Side-chain requirements of a nanobody against a TfoX N-terminal domain-containing protein

The target, a TfoX N-terminal domain-containing protein from Eubacteriales, is represented by this sequence: MGYPEDGVVQTWLDALQGLNVRVKKMFGCYCLYCDNQPVGWLHEGVLSLREVGLTYLPDHLKRPSPGDSIQEIPIPLDDCHCLWLPQAVQDTADRRKEQGKGPHERKSRG

The starting binder is a nanobody (VHH): EVQLVESGGGLVQPGGSLRLSCAASRFDFDGYLLYWVRQAPGKGLEWVSEIDGRDGSIKYPDSVKGRFTISRDNAKNTLYLQMNSLRPEDTAVYYCAAVDINDLSDVDDGSDYYRGQGTLVTVSS

Co-folded model of the target and the binder:
Amino acid sequence: MGYPEDGVVQTWLDALQGLNVRVKKMFGCYCLYCDNQPVGWLHEGVLSLREVGLTYLPDHLKRPSPGDSIQEIPIPLDDCHCLWLPQAVQDTADRRKEQGKGPHERKSRG
Amino acid sequence: EVQLVESGGGLVQPGGSLRLSCAASRFDFDGYLLYWVRQAPGKGLEWVSEIDGRDGSIKYPDSVKGRFTISRDNAKNTLYLQMNSLRPEDTAVYYCAAVDINDLSDVDDGSDYYRGQGTLVTVSS
Repeated sequence: MGYPEDGVVQTWLDALQGLNVRVKKMFGCYCLYCDNQPVGWLHEGVLSLREVGLTYLPDHLKRPSPGDSIQEIPIPLDDCHCLWLPQAVQDTADRRKEQGKGPHERKSRG
Repeated sequence: EVQLVESGGGLVQPGGSLRLSCAASRFDFDGYLLYWVRQAPGKGLEWVSEIDGRDGSIKYPDSVKGRFTISRDNAKNTLYLQMNSLRPEDTAVYYCAAVDINDLSDVDDGSDYYRGQGTLVTVSS
């Protein structure tokens, strides 16, 4: 069943204007990228942001425990205009990029 | 030339279990989102599990949550899907798929991801 292209995805993209963001369709969901890093997923009005340990997010957000296999933070559409959101998306991208590198560059033996 | 080879499909009764395997060759999981997807007769591809190759984070759709478990063995470069409490609606060809995190093109019937040839799971009396 086709999912209509609706204003919800565009509402999130508009809220993040000024950042280098785009969405990618993935087997029935949209993946949000910032600076070419996958930072979250868009599903039925919720942006599920990857948990990377940001310390300034509001307390009402449900955050995973470090041992949970699911490591995402659901952000409701009602928060899409919050002032912290663009910084959270950018900081998530920056931390995802540093996780891929580590404190020393990961190299395959060879 | 990444290769993905699925195995472990078969005929099983409703309520039964199967464990699927996906052997990967010439493949570093770090750069990919890894999926189990399925295609029922006459339907499109549907994800049933995702694991992020970089940090190991896992995602399931509600239709399989609690019944299916993705896992991986890094030493063998292999993904697994444990499927429990199988229902006739789970009948499908199952594929593992690898989507390059750095490729920003939509995943559709293009060439923006790797997939094996699939393994058939039939749930029937």

The site centres on target loop residue F27, which is surrounded by binder Y35, V37, W47, A97, V99, V107 and Y113. The binder's CDR2 faces target R50 and R96, while CDR3 meets target strand residues R22, K24, K25 and Y33. Numbering is sequential along each chain and follows no antibody scheme. All structures and binding outcomes are computed, and none is measured.

The first design, carrying R54E and L104P, is predicted to bind far more tightly than the starting nanobody. In CDR2, R54 hydrogen-bonds to target Q37 and the R96 backbone, but sits close to the positive charge of R96. Glutamate instead forms salt bridges with target R50, R96 and K101. In CDR3, proline retains the packing against target R22 and Y33 and reaches N36. Charge complementarity is a plausible explanation, although the pose shifts and neither replacement is tested alone. Both are carried forward into the baseline, the best design so far.

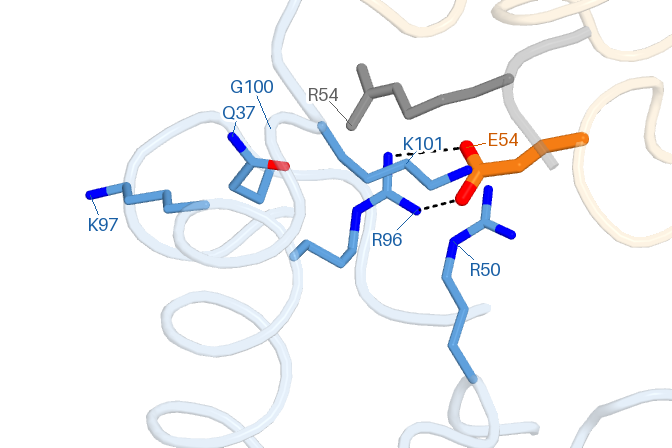
R54E beside target R50, R96 and K101, with the old side chain gray, the new one orange and target residues blue. Only one of the repeated predictions is pictured each time, with dashes for its possible hydrogen bonds; some don't hold up in repeat predictions, and the text doesn't count them.

For the N102H and G110W design, the computed result is a large loss relative to the baseline. Histidine in CDR3 keeps contact with target P103 but trades H104 for P38. Tryptophan finds no stable partner where glycine grazed target R109, so it may add bulk without useful packing.

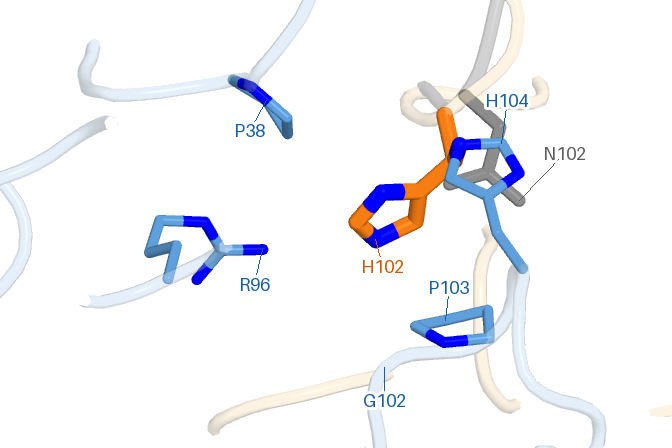
N102H near target P38, P103 and H104.

Computationally, the binder carrying L33F and S105T compares unfavorably with the baseline. Phenylalanine extends the CDR1 contact from target M26 to C31 and P38, and the T105 backbone hydrogen-bonds to target K24. However, the pose moves and binder E54 loses its salt bridge to target R50, which may outweigh the added packing.

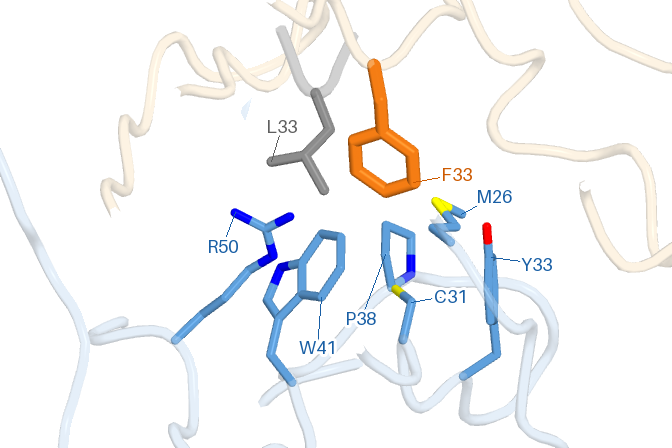
L33F near target M26, C31 and P38.

Adding N102S and S111A is expected to leave binding about the same. Serine only brushes target P103 and H104, against which asparagine packed, and position 111 loses its backbone hydrogen bond to target R106. These CDR3 contacts appear dispensable, and the baseline stays.

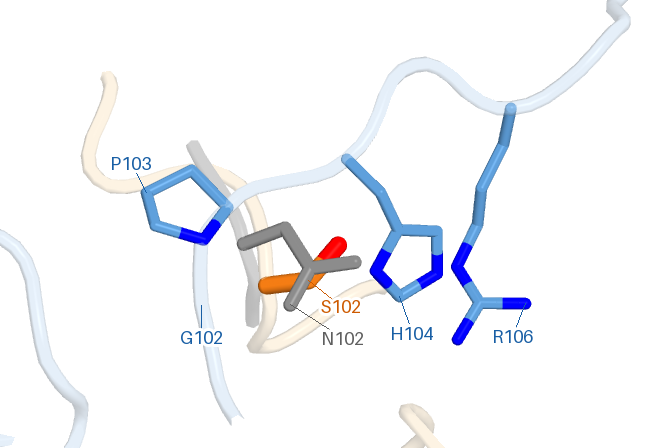
N102S near target P103, H104 and R106.

With E54W and S111E, predicted affinity is greatly lowered. In a shifted pose, tryptophan lies against target R96, K101 and their neighbors, while E111 has no lasting contact. Broad packing seems a poor substitute for salt bridges in this basic patch.

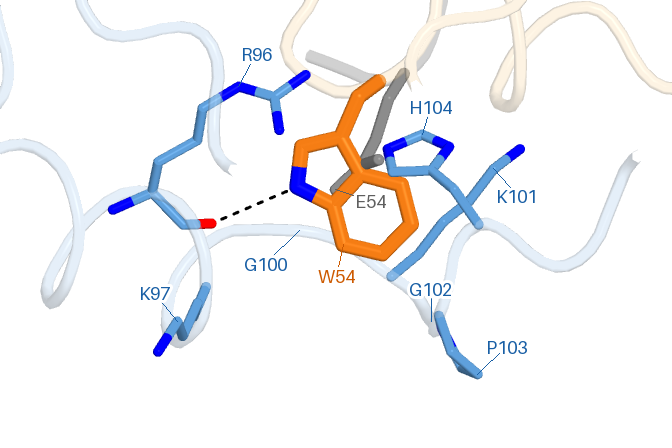
E54W near target R96, K101 and H104, with the old binder laid onto the new pose.

The D55R and S111N design is predicted to bind more loosely than the baseline. At CDR2 position 55, a salt bridge to target R50 gives way to one with target E72, while N111 loses contact with target R106. Relieving the repulsion from E72 looks attractive, but the pairing with R50 may be worth more.

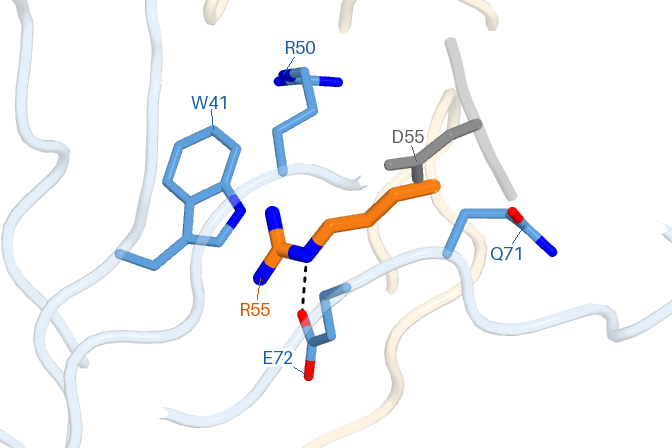
D55R near target W41, R50 and E72.

Modelling A97R and D106P gives a large loss in binding. No reliable pose emerges, so the new contacts are unknown. Binder D106 scarcely reaches target R22, whereas A97 sits against target F27, where a long, charged side chain probably fits poorly.

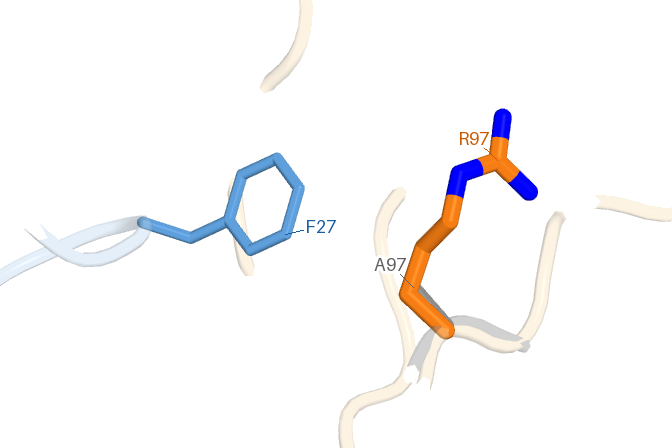
A97R beside target F27, with the variant laid onto the earlier design's pose.

In the calculations, the binder carrying E54R and I101R binds far less favorably than the baseline. R101 in CDR3 gains a salt bridge to target E72, but the pose changes and R54 merely rests against target I70. Losing the acidic partner of the basic patch is a likely cost.

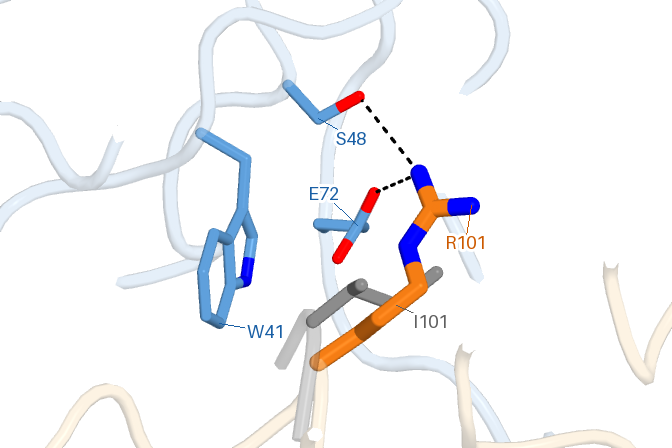
I101R near target W41 and E72, with the old binder laid onto the new pose.

Introducing E54K and P104E is expected to weaken binding greatly. Lysine brings a positive charge close to target R96, and E104 keeps the packing against target R22 but loses Y33 and N36. The pose shifts, and either replacement could be responsible.

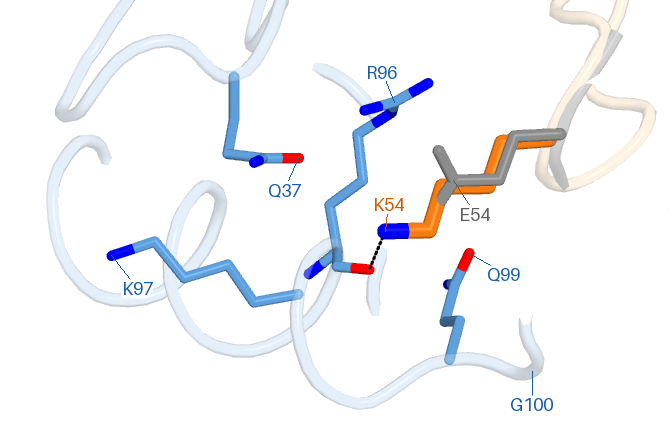
E54K near target Q37 and R96, with the old binder laid onto the new pose.

Consider E54R with N102Y, for which modelled affinity falls far below the baseline. In an altered pose, arginine faces the like charge of target R96. Tyrosine leaves target P103 and H104 and only skims N36 and Q37, apparently offering little compensation.

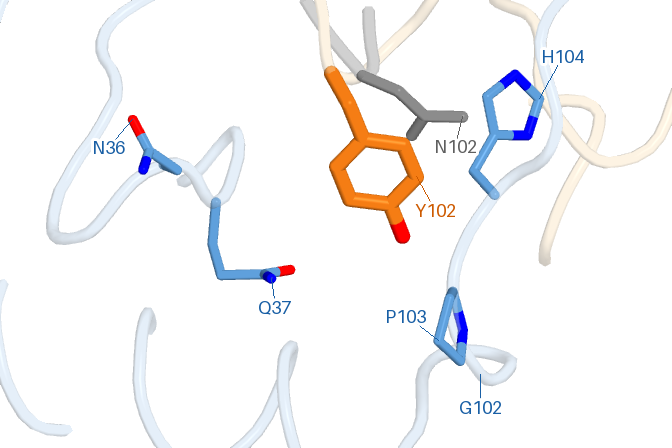
N102Y near target N36, Q37, P103 and H104.

The E54L and P104Y design is predicted to bind much more loosely. As the binder repositions, tyrosine keeps proline's packing partners and hydrogen-bonds to target N36. Leucine touches target R96 but cannot form salt bridges, which suggests that position 54 needs a negative charge and that avoiding repulsion is not enough.

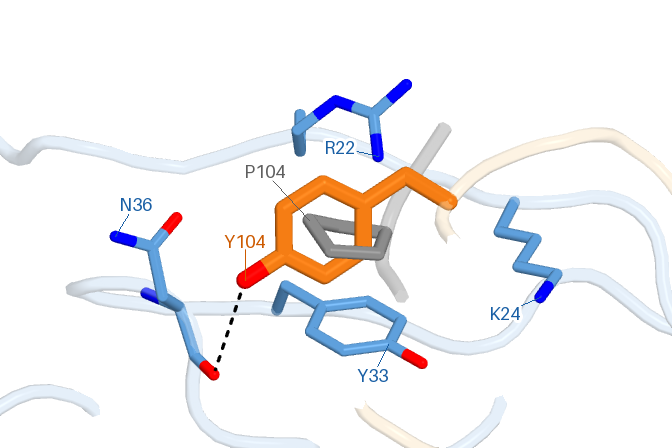
P104Y near target R22, Y33 and N36.

For N102L and V107Y, the computed result is a gain over the baseline. Leucine packs against target P38 and H104, and its backbone hydrogen-bonds to that of H104. Tyrosine lies against target R106, whereas the baseline's valine has no steady contact. Aromatic rings pack well against arginine, and both replacements may help CDR3 hold this target loop. This design becomes the baseline.

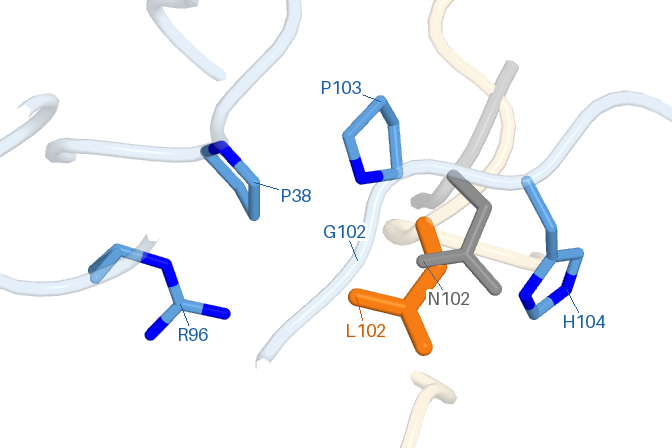
N102L near target P38 and H104.

Computationally, the binder carrying Y107I and D112S fares far worse than this new baseline. Isoleucine gives up target R106 for K25, M26 and F27, while binder W47 and K59 lose target M1. Position 112 has no stable target contact before or after, so the lost tyrosine packing is the more evident explanation, though an indirect effect of D112S remains possible.

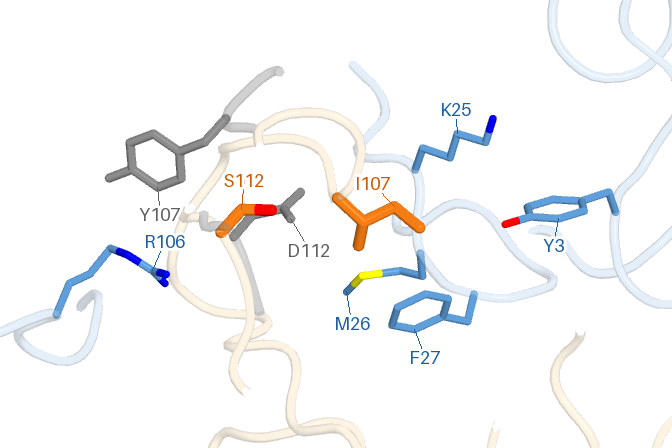
Y107I and D112S with target K25, M26, F27 and R106, the old binder laid onto the new pose.

Adding E54R and L102Y is expected to make binding much weaker. The complex cannot be modelled with confidence, so no new contacts explain the result. It does agree with the earlier loss for arginine and tyrosine at these positions.

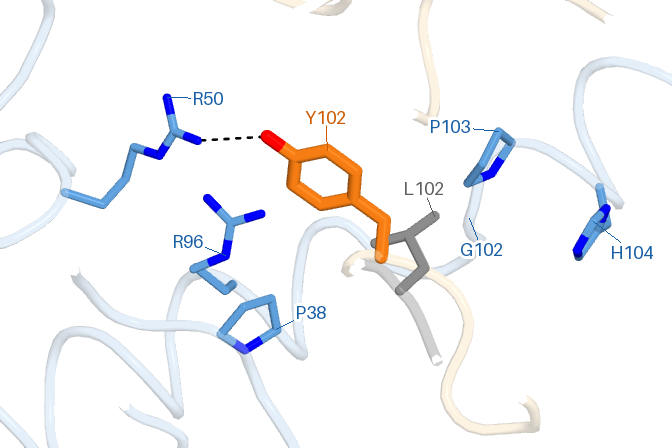
L102Y near target P38, P103 and H104.

With L102D and D112S, predicted affinity is lowered. Aspartate hydrogen-bonds to target H104, but lacks leucine's backbone pairing with that residue and its packing against target P38. S112 again has no steady partner. A nonpolar side chain may suit position 102 better, although D112S could share the blame.

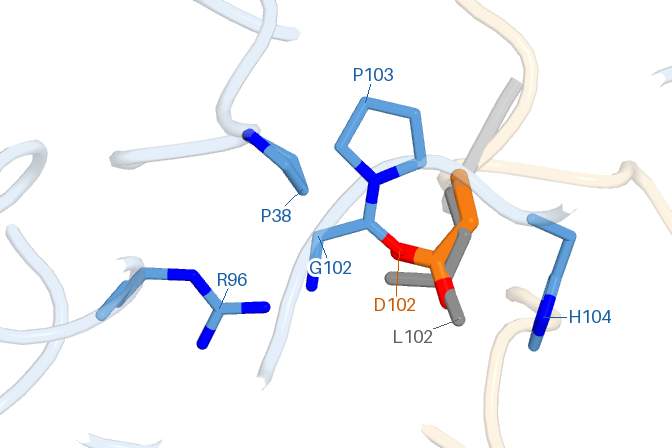
L102D near target P38, G102 and H104.

The L33Y and D100Y design is predicted to bind far more loosely, and it yields no dependable pose. In the baseline, L33 packs against target M26 and W41, while D100 hydrogen-bonds to target H104 and, through its backbone, to K24. Larger rings may crowd these positions, but this is conjecture.

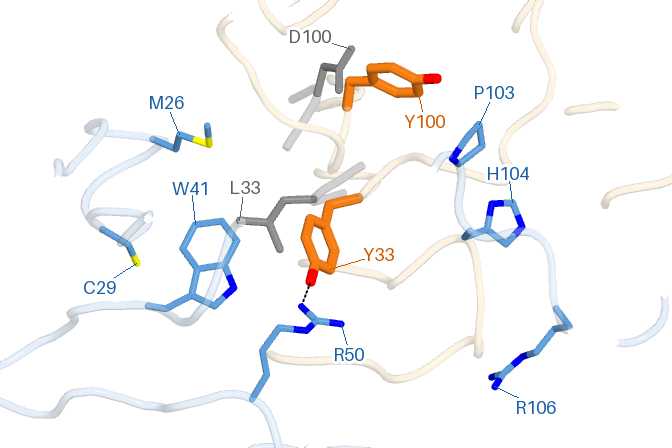
L33Y and D100Y near target M26, W41 and H104.

The best design overall carries R54E, N102L, L104P and V107Y, and is predicted, with a confidently modelled interface, to bind far better than the start: EVQLVESGGGLVQPGGSLRLSCAASRFDFDGYLLYWVRQAPGKGLEWVSEIDGEDGSIKYPDSVKGRFTISRDNAKNTLYLQMNSLRPEDTAVYYCAAVDILDPSDYDDGSDYYRGQGTLVTVSS

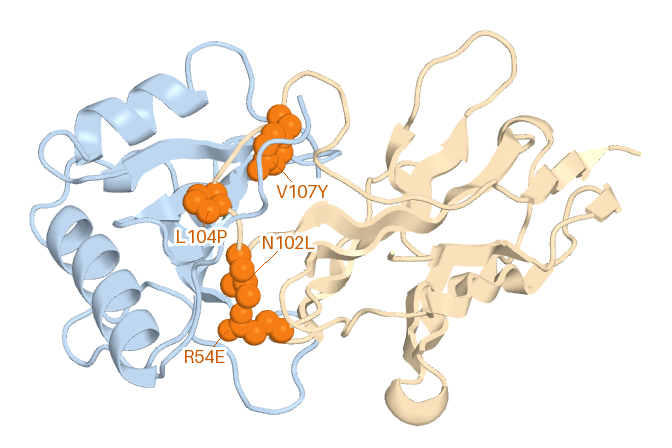
The final complex, with the target pale blue, the binder pale orange and side chains that differ from the start as orange spheres.

The predictions favor a binder that encloses target F27 with aromatic and nonpolar residues, namely Y35, V37, W47, V99, Y113 and the small A97. They favor an acidic CDR2, with D52 and D55 paired to target R50, and E54 reaching target R50, R96 and K101. In CDR3, they prefer leucine at 102 against target P38 and H104, proline at 104 against target Y33 and N36, and tyrosine at 107 against target R106.

Because replacements come in pairs, each preference is an inference. The most consistent is to keep glutamate at binder position 54, since every design with a basic or hydrophobic residue there fares far worse. More tentatively, the predictions disfavor arginine at binder positions 55, 97 and 101, and aromatic rings at 33, 100 and 102.